Q: The target is a YozE SAM-like domain-containing protein from a marine sediment metagenome: MRTKYTEDFEMFWKNWPGRYNPDGPARKVGKRDAFEIWKTMDDEDRQDAISVLERVSYIGTKYLPDAHRWLKRRMWEDCLKT

The starting binder is an antibody Fv: VH: QVQLQESGPGLVKPSETLSLTCTVSGGSINSPNRGWGWIRQPPGKGLEWIGSIDDRGNTYYNPSLKSRVTISVDTSKNQFSLKMNSMTAADTAVYYCARQNMPITVGRTVLTLLNFSYWGQGTLVTVSS VL: QSALTQPPSVSGAPGQRVAISCTGSSANIGADNRVHWYQQLPRTAPKLLIYGKDNRSSGVPDRFSGSQSGTSASLVITGLQPEDEADYFCQSYKGGTYISVFGTGTKVTVL

Folding the sequences together gives this model.
């Protein structure tokens, strides 16, 4: 059966910038892996992760990890501190 | 983990003012995108939202209670408070404080949830002569 | 502000499915405002179960699910267990405002 992603996760994924791709649009991989981490997060953490996505896009994507690693490492917290 | 605890008198005389305080521990009252709300529940009845204060200091009140309610924050004590004037027997209830997810902006979209993630254990306030 | 309407009670045997409706208006649920669900065990504070229509809060079992369409929302409990006996409240807000509105509450009884 297809994985049913929740509405808030789809909003996160839609706004995730992806890694730089010299051959075309930015690439996003590991959506299911990211959702598995997302499911373990509480509602406040999920909202915080979404809230900083514009800043993630601005910083640039050269050293950006995949979404699931960014979530697993709680990297949105660094963005909130600034 | 964030914890909330209500404090204040359990008995209030009719026409007097209720004053309750919620102490926040395990987190900051200044957390970005967080609001702080008061909800009450008369014995054996449902939940009624009283009001909230957001992370920028804006207050929002239940229109039916707005004329007699004030919510404020004391950041130095990591607390927020409820004052409710002109109490009557109908105001007898368990009063809860809770932390709320305030709206955030993502691109051109505003995500508005306004759910209450963490609740205090509640404090019974009885209005009686 | 008018409360969201819920049935006063629903019941089911262990292992069965129960559904709790939450009916609003064009001014709240019908404005595509998100619905949240809380479980309240006897003499305890409410606990967040479902937020944002269909997102389970951390630690909430998969047998709880939420949905929303039109002016209504639904909480479904499958595989009903004795510990699910509680009061359940929905919540939304009035469109264009930050005014929160709770449902009238539903007592779930496990037979």
């Amino acid at each position: 059966m297809r994985t049913k992603y929740t509405e808030d996760f789809e909003m996160f994924w839609k706004n995730w910038p992806g890694r730089y791709n010299p051959d075309g649009p930015a690439r996003k991989v590991g959506k299911r892996d990211a959702f598995e981490i997302w499911k373990t997060m509480d509602d406040e953490d999920r909202q915080d992760a979404i809230s900083v996505l514009e800043r993630v896009s601005y910083i640039g994507t050269k050293y950006l990890p995949d979404a699931h690693r960014w979530l697993k490492r709680r990297m949105w917290e660094d963005c909130l501190k600034t | 983990q964030v914890q909330l605890q209500e404090s204040g008198p359990g008995l209030v005389k009719p026409s007097e003012t209720l004053s309750l305080t919620c102490t926040v521990s395990g987190g900051s009252i200044n957390s970005p995108n967080r609001g702080w709300g008061w909800i009450r529940q008369p014995p054996g009845k449902g939940l009624e939202w009283i009001g909230s204060i957001d992370d920028r200091g804006n207050t929002y009140y239940n229109p039916s209670l707005k004329s007699r309610v004030t919510i404020s924050v004391d950041t130095s004590k990591n607390q927020f408070s409820l004052k409710m004037n002109s109490m009557t027997a109908a105001d007898t209830a368990v009063y809860y404080c809770a932390r709320q997810n305030m709206p955030i902006t993502v691109g051109r979209t505003v995500l508005t949830l306004l759910n209450f993630s963490y609740w205090g254990q509640g404090t019974l306030v009885t209005v009686s002569s | 502000q008018s409360a969201l309407t819920q049935p006063p009670s629903v019941s089911g045997a262990p292992g069965q499915r129960v559904a709790i409706s939450c009916t609003g208006s064009s001014a709240n649920i019908g404005a595509d405002n998100r619905v949240h669900w809380y479980q309240q065990l006897p003499r305890t504070a409410p606990k967040l179960l479902i937020y944002g229509k269909d997102n389970r809060s951390s630690g909430v079992p998969d047998r709880f699910s939420g949905s929303q369409s039109g002016t209504s929302a639904s909480l479904v409990i499958t595989g009903l267990q004795p510990e699910d006996e509680a009061d359940y409240f929905c919540q939304s807000y009035k469109g264009g405002t930050y005014i929160s509105v709770f449902g009238t509450g539903t007592k779930v009884t496990v037979l």

Where does it sit?

A: On a largely helical, acidic surface. The heavy chain meets D42, D43, E44, Q47, D48 and a patch around M11 and I50, while the light chain reaches T6, E7, D8, D42, D43 and R46. H: and L: mark the binder's heavy and light chains, each numbered sequentially; target residues have no prefix. All structures and outcomes here are computed, with no lab measurement behind them.

Q: In which direction does H:P32->Y push predicted binding?

A: Nowhere; it stays put. This CDR-H1 proline only grazes D48 and L80, and tyrosine merely brushes L80. The starting design remains the current lead.

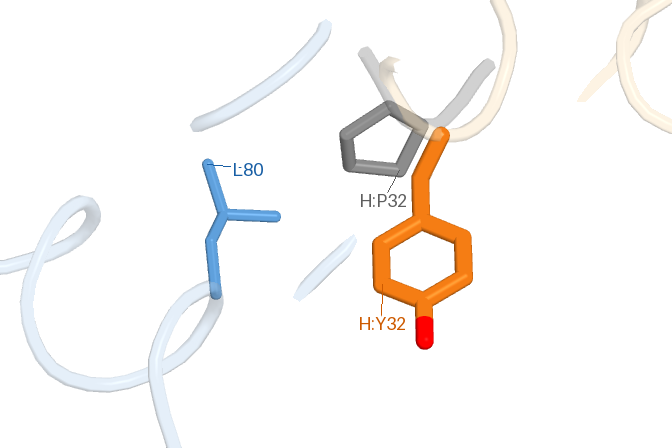
H:P32->Y near target L80, with the old side chain gray, the new one orange and target residues blue. In every panel, a dashed line is a polar contact in that particular model; only those that persist from model to model count as bonds in the text.

Q: Is the H:N101->Q candidate expected to bind worse?

A: No, better, and it becomes the current lead. In CDR-H3, glutamine gives up asparagine's hydrogen bond to D43 but still packs against Q47. Elsewhere, L:K53 gains a salt bridge to E7 and L:Y51 settles against D8, so the benefit may come from a shift in the fit.

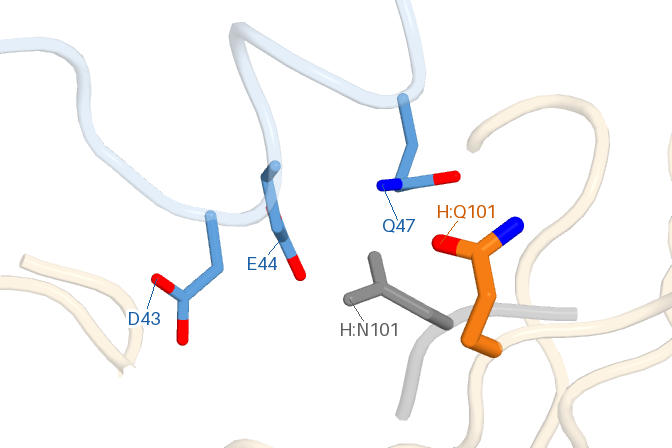
H:N101->Q with target D43, E44 and Q47.

Q: Does H:T109->N/L:R56->W hold the target more tightly in the prediction?

A: Seemingly yes, and both substitutions carry forward. Tryptophan in CDR-L2 keeps arginine's backbone hydrogen bond to R46 and adds packing on R2, T6 and K39, while nearby framework residues engage R2. H:N109 only skims M11, where threonine packed. The ring, well suited to lying against long basic side chains, is the likelier contributor, though neither change is tested alone.

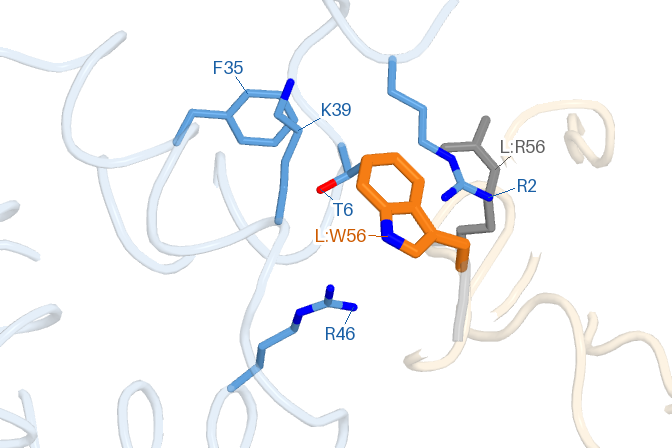
L:R56->W with target R2, T6, F35, K39 and R46.

Q: Judge H:R34->H/L:W56->Y: does predicted binding drop?

A: Yes, steeply, so the pair is dropped. Histidine in CDR-H1 hydrogen-bonds to E44 but loses arginine's salt bridges to E44 and D48. Tyrosine keeps the R2 and R46 contacts but leaves T6 and K39. Either loss could matter.

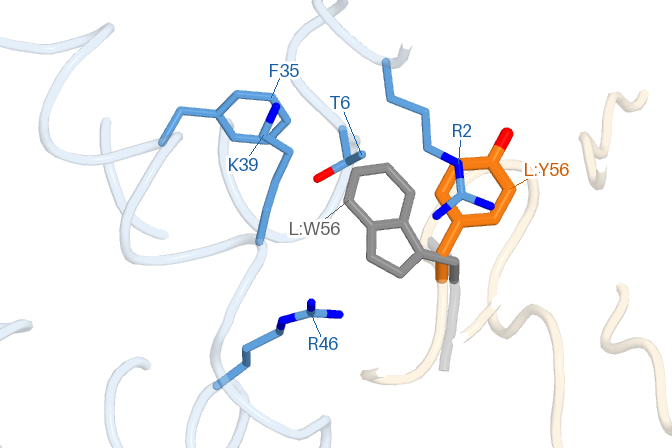
L:W56->Y with target R2, T6, K39 and R46.

Q: Identify the impact of L:W56->F on modelled binding strength.

A: It is essentially unaffected, and tryptophan stays. Phenylalanine reproduces the packing on R2, T6 and K39, suggesting that a smaller nonpolar ring can do the job.

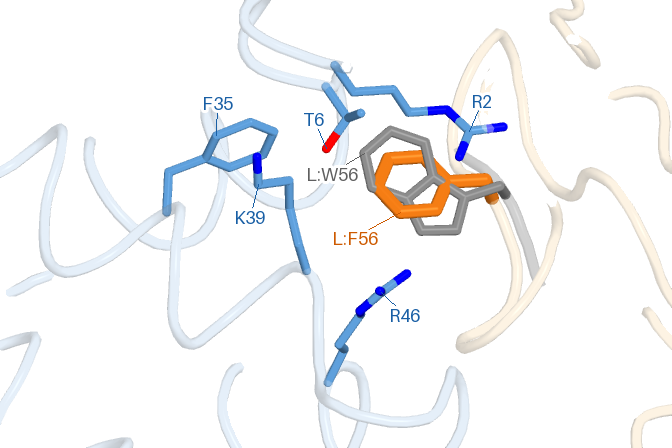
L:W56->F with target R2, T6, K39 and R46.

Q: Which way does H:R34->T/L:R34->Y move predicted binding?

A: Downward, so neither is kept. Short, neutral threonine loses touch with E44 and D48. In CDR-L1, tyrosine replaces a salt bridge to E7 with a hydrogen bond and packing. Both remove positive charge facing acidic residues, a plausible cost.

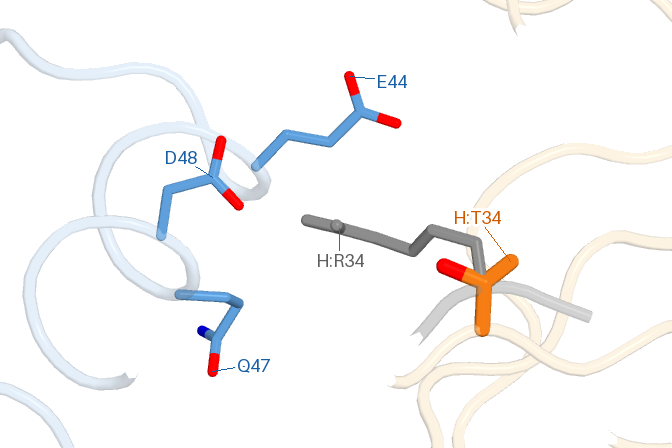
H:R34->T with target E44, Q47 and D48.

Q: Is H:Y118->V/L:N55->H predicted to bind worse?

A: Yes, far worse, and the current lead stands. Valine loses tyrosine's packing on E44 at the end of CDR-H3. Histidine in CDR-L2 gives up asparagine's hydrogen bond to T6 but contacts T6, E7 and D8 extensively. The lost packing or a poorly accommodated histidine could be responsible.

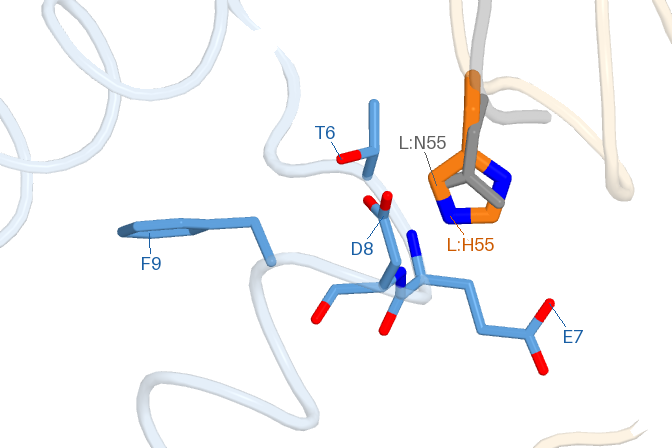
L:N55->H with target T6, E7, D8 and F9.

Q: Does the modelled grip tighten with H:N115->D/L:Y51->G?

A: Seemingly not; it loosens greatly, and the candidate is set aside. Glycine removes a framework tyrosine that hydrogen-bonds to D8 and R46 and packs on D8 and D43. H:115 has no stable contact before or after, though aspartate brings negative charge toward an acidic surface. The missing tyrosine is the more obvious suspect.

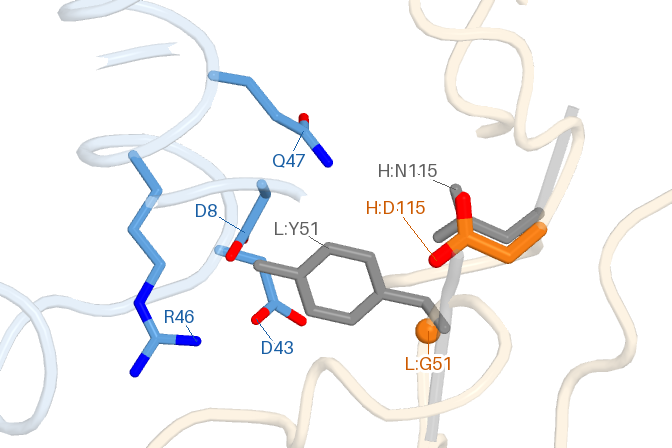
L:Y51->G/H:N115->D with target D8, D43, R46 and Q47.

Q: Judge H:N30->I: does computed binding fall?

A: No, it holds steady. Neither residue makes lasting contact from this CDR-H1 position, and asparagine stays.

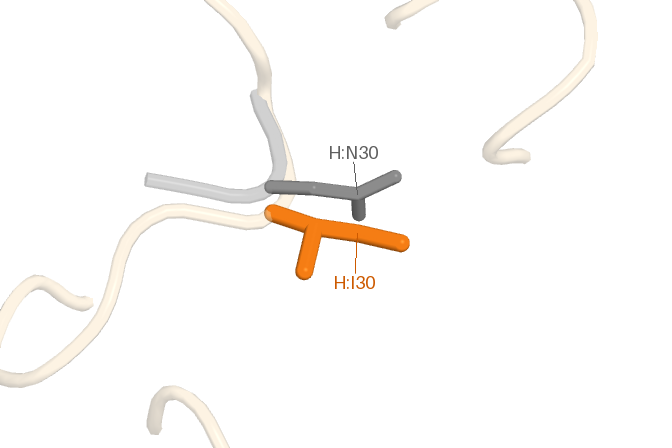
H:N30->I, with no target residue close enough to be drawn.

Q: What is the predicted impact of H:N115->R/H:Y118->N?

A: Binding strength decreases, so the current lead stays. Arginine gains a salt bridge to D43 and packs on Q47, but asparagine loses tyrosine's contact with E44, and L:S57 and L:S58 lose hydrogen bonds to D43 and D42. The new charge pair apparently cannot make up for these losses.

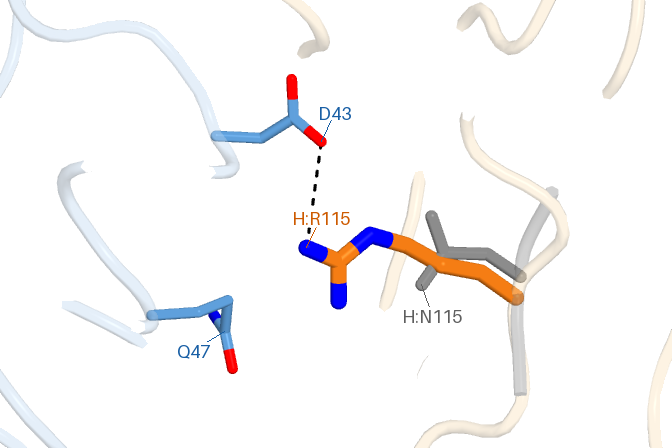
H:N115->R with target D43 and Q47.

Q: In which direction does L:R34->Y/L:D54->N push computed binding?

A: Neither way, and the pair is not adopted. Tyrosine again trades the E7 salt bridge for a hydrogen bond and packing. Asparagine keeps aspartate's contacts with T6 and the E7 backbone. This suggests H:R34->T caused the earlier decline, unless removing the aspartate's charge compensates here.

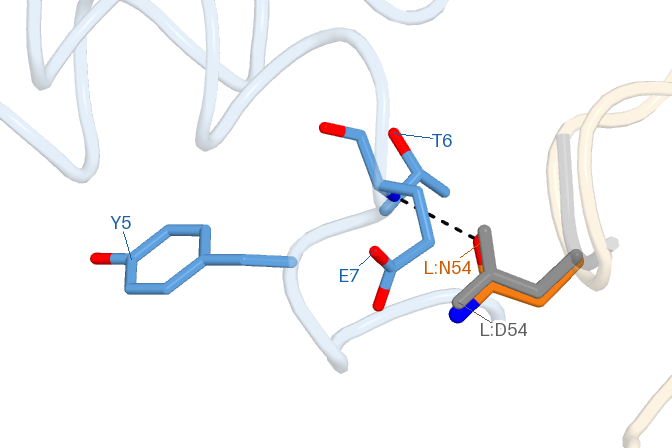
L:D54->N with target Y5, T6 and E7.

Q: Is H:L113->V/L:Y51->W expected to bind worse?

A: Yes, worse, and it goes no further. Valine in CDR-H3 hardly reaches Q47, where leucine packed. Tryptophan packs on D8 and Q47 but loses tyrosine's hydrogen bonds to D8 and R46. Aromatic bulk may be no substitute for that hydroxyl, although the shortened H:113 could also contribute.

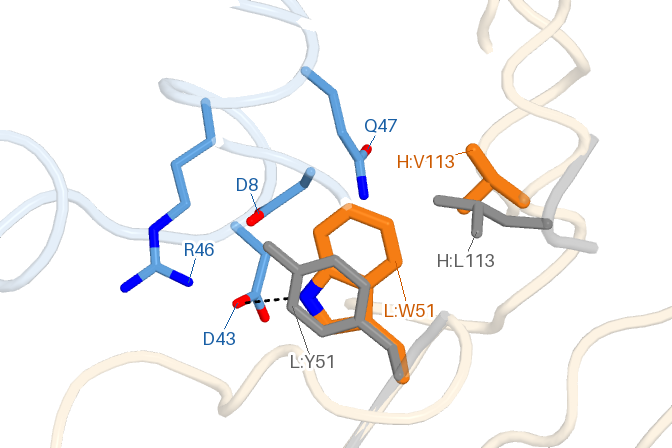
L:Y51->W/H:L113->V with target D8, D43, R46 and Q47.

Q: Is H:V106->L/L:N55->Y predicted to hold on more tightly?

A: Seemingly not; its grip loosens sharply, and it is discarded. Leucine in CDR-H3 keeps M11 and N15 but exchanges I50 for L53 and E54. Tyrosine spreads over T6, E7 and D8, while L:D54, L:S57 and L:S58 lose hydrogen bonds. As with histidine, a ring at L:55 may disturb the loop, but neither ring is tested alone.

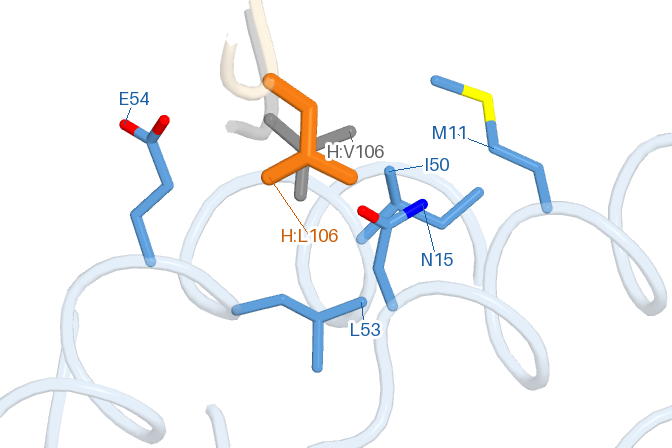
H:V106->L with target M11, N15, I50, L53 and E54.

Q: Judge H:L113->R/L:S57->L: does modelled binding drop?

A: No, it stays level, and the current lead is unchanged. Arginine trades packing on Q47 for salt bridges to E7 and D8. Leucine loses serine's hydrogen bond to D43, and L:Y51 loses its bond to R46. Gains and losses may cancel.

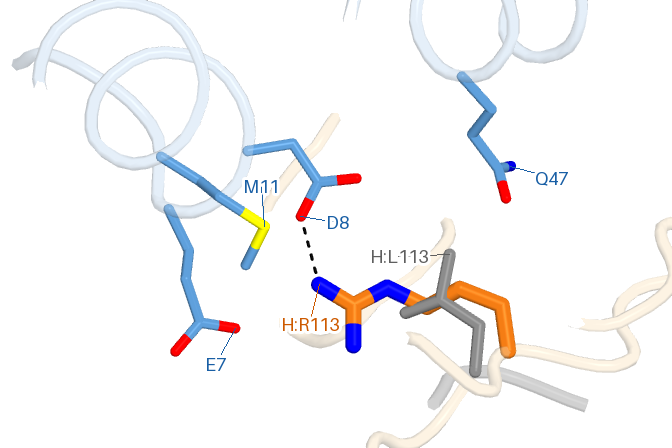
H:L113->R with target E7, D8, M11 and Q47.

Q: Identify the impact of H:S117->N/L:N55->S on predicted binding strength.

A: It increases, making this the current lead. Serine at H:117 hydrogen-bonded to E44; the longer asparagine bonds to both D43 and E44 and packs on E44. At L:55, serine gives up the T6 bond and the packing on D8, leaving a hydrogen bond to D8. Better reach at one position and less bulk at the other could both help.

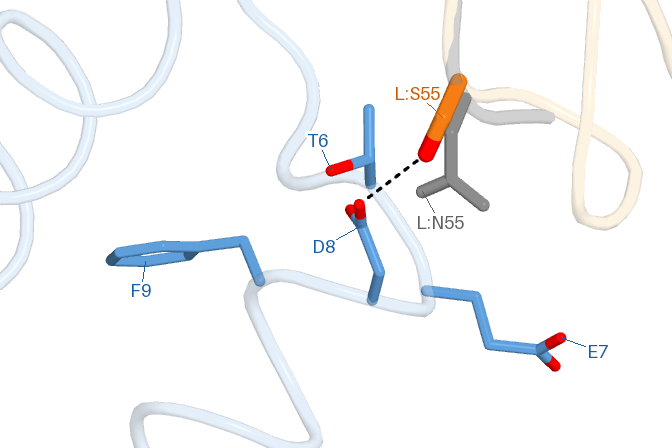
L:N55->S with target T6, E7, D8 and F9.

Q: Where does H:L111->R/L:R34->H take predicted binding?

A: Nowhere much, so neither is kept. Leucine in CDR-H3 only brushed M11 and I50, whereas arginine forms a salt bridge to E7, packs on D8 and hydrogen-bonds to Q47. But histidine loses L:R34's salt bridge to E7, and L:K53 loses its own. E7 appears simply to change partners.

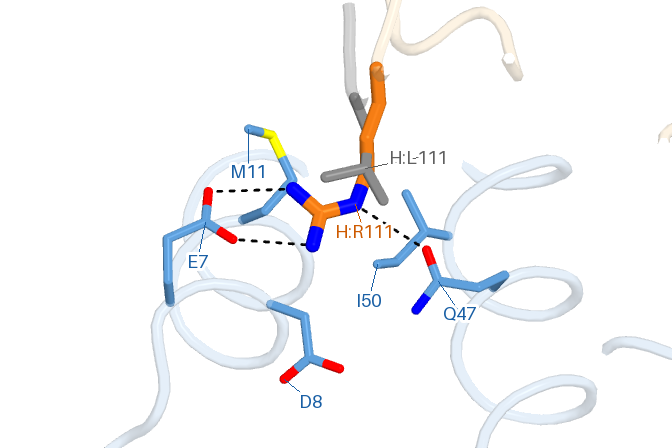
H:L111->R with target E7, D8, M11, Q47 and I50.

Q: Is H:L111->I expected to bind worse?

A: No, about equally, and leucine stays. Isoleucine rests more firmly on M11, and H:I104 gains packing on I50, but these contacts seem to add little.

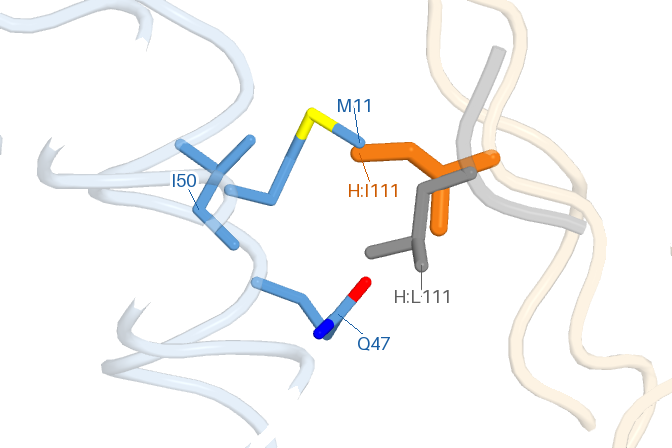
H:L111->I with target M11, Q47 and I50.

Q: Does H:Q101->W/H:N117->T hold on more tightly in the model?

A: Seemingly not; its grip loosens, and the current lead stands. Tryptophan packs on Q47 as glutamine did, but H:L113 loses its contact there. Threonine keeps the E44 hydrogen bond while losing the D43 bond and E44 packing. Crowding, shorter reach or both could explain it.

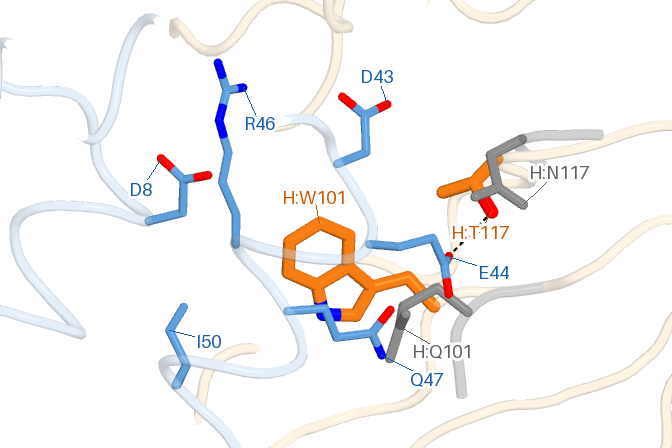
H:Q101->W/H:N117->T with target D43, E44, R46 and Q47.

Q: Which design comes out best overall?

A: The one carrying H:N101->Q/H:T109->N/H:S117->N/L:N55->S/L:R56->W. It is predicted to bind far better than the start, with a confidently modelled interface. Its sequence is: VH: QVQLQESGPGLVKPSETLSLTCTVSGGSINSPNRGWGWIRQPPGKGLEWIGSIDDRGNTYYNPSLKSRVTISVDTSKNQFSLKMNSMTAADTAVYYCARQQMPITVGRNVLTLLNFNYWGQGTLVTVSS VL: QSALTQPPSVSGAPGQRVAISCTGSSANIGADNRVHWYQQLPRTAPKLLIYGKDSWSSGVPDRFSGSQSGTSASLVITGLQPEDEADYFCQSYKGGTYISVFGTGTKVTVL

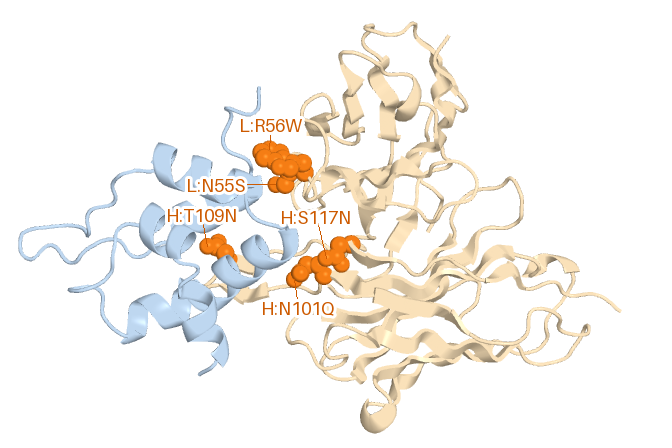
The final complex, with the target pale blue, the binder pale orange and side chains that differ from the start as orange spheres.

Q: What does this target want from a binder?

A: The predictions favor well-placed charged and polar partners for its acidic residues: arginine at H:34 against E44 and D48, H:R99 beside E44, asparagine at H:117 spanning D43 and E44, and tyrosine at L:51 linking D8 and R46. They also favor glutamine at H:101 against Q47, a small polar residue at L:55 by D8, and tryptophan or phenylalanine at L:56 across R2, T6 and K39. H:I104 and H:V106 supply nonpolar packing around Q47, I50 and S51.

Candidates fare worse in the predictions when they replace H:R34, L:Y51 or H:Y118, or put a ring at L:55, so those changes are best avoided, although each comes paired with another substitution. H:30, H:32, H:111 and L:34 look more tolerant, and candidates that add arginines along CDR-H3 bring no predicted gain despite their new salt bridges.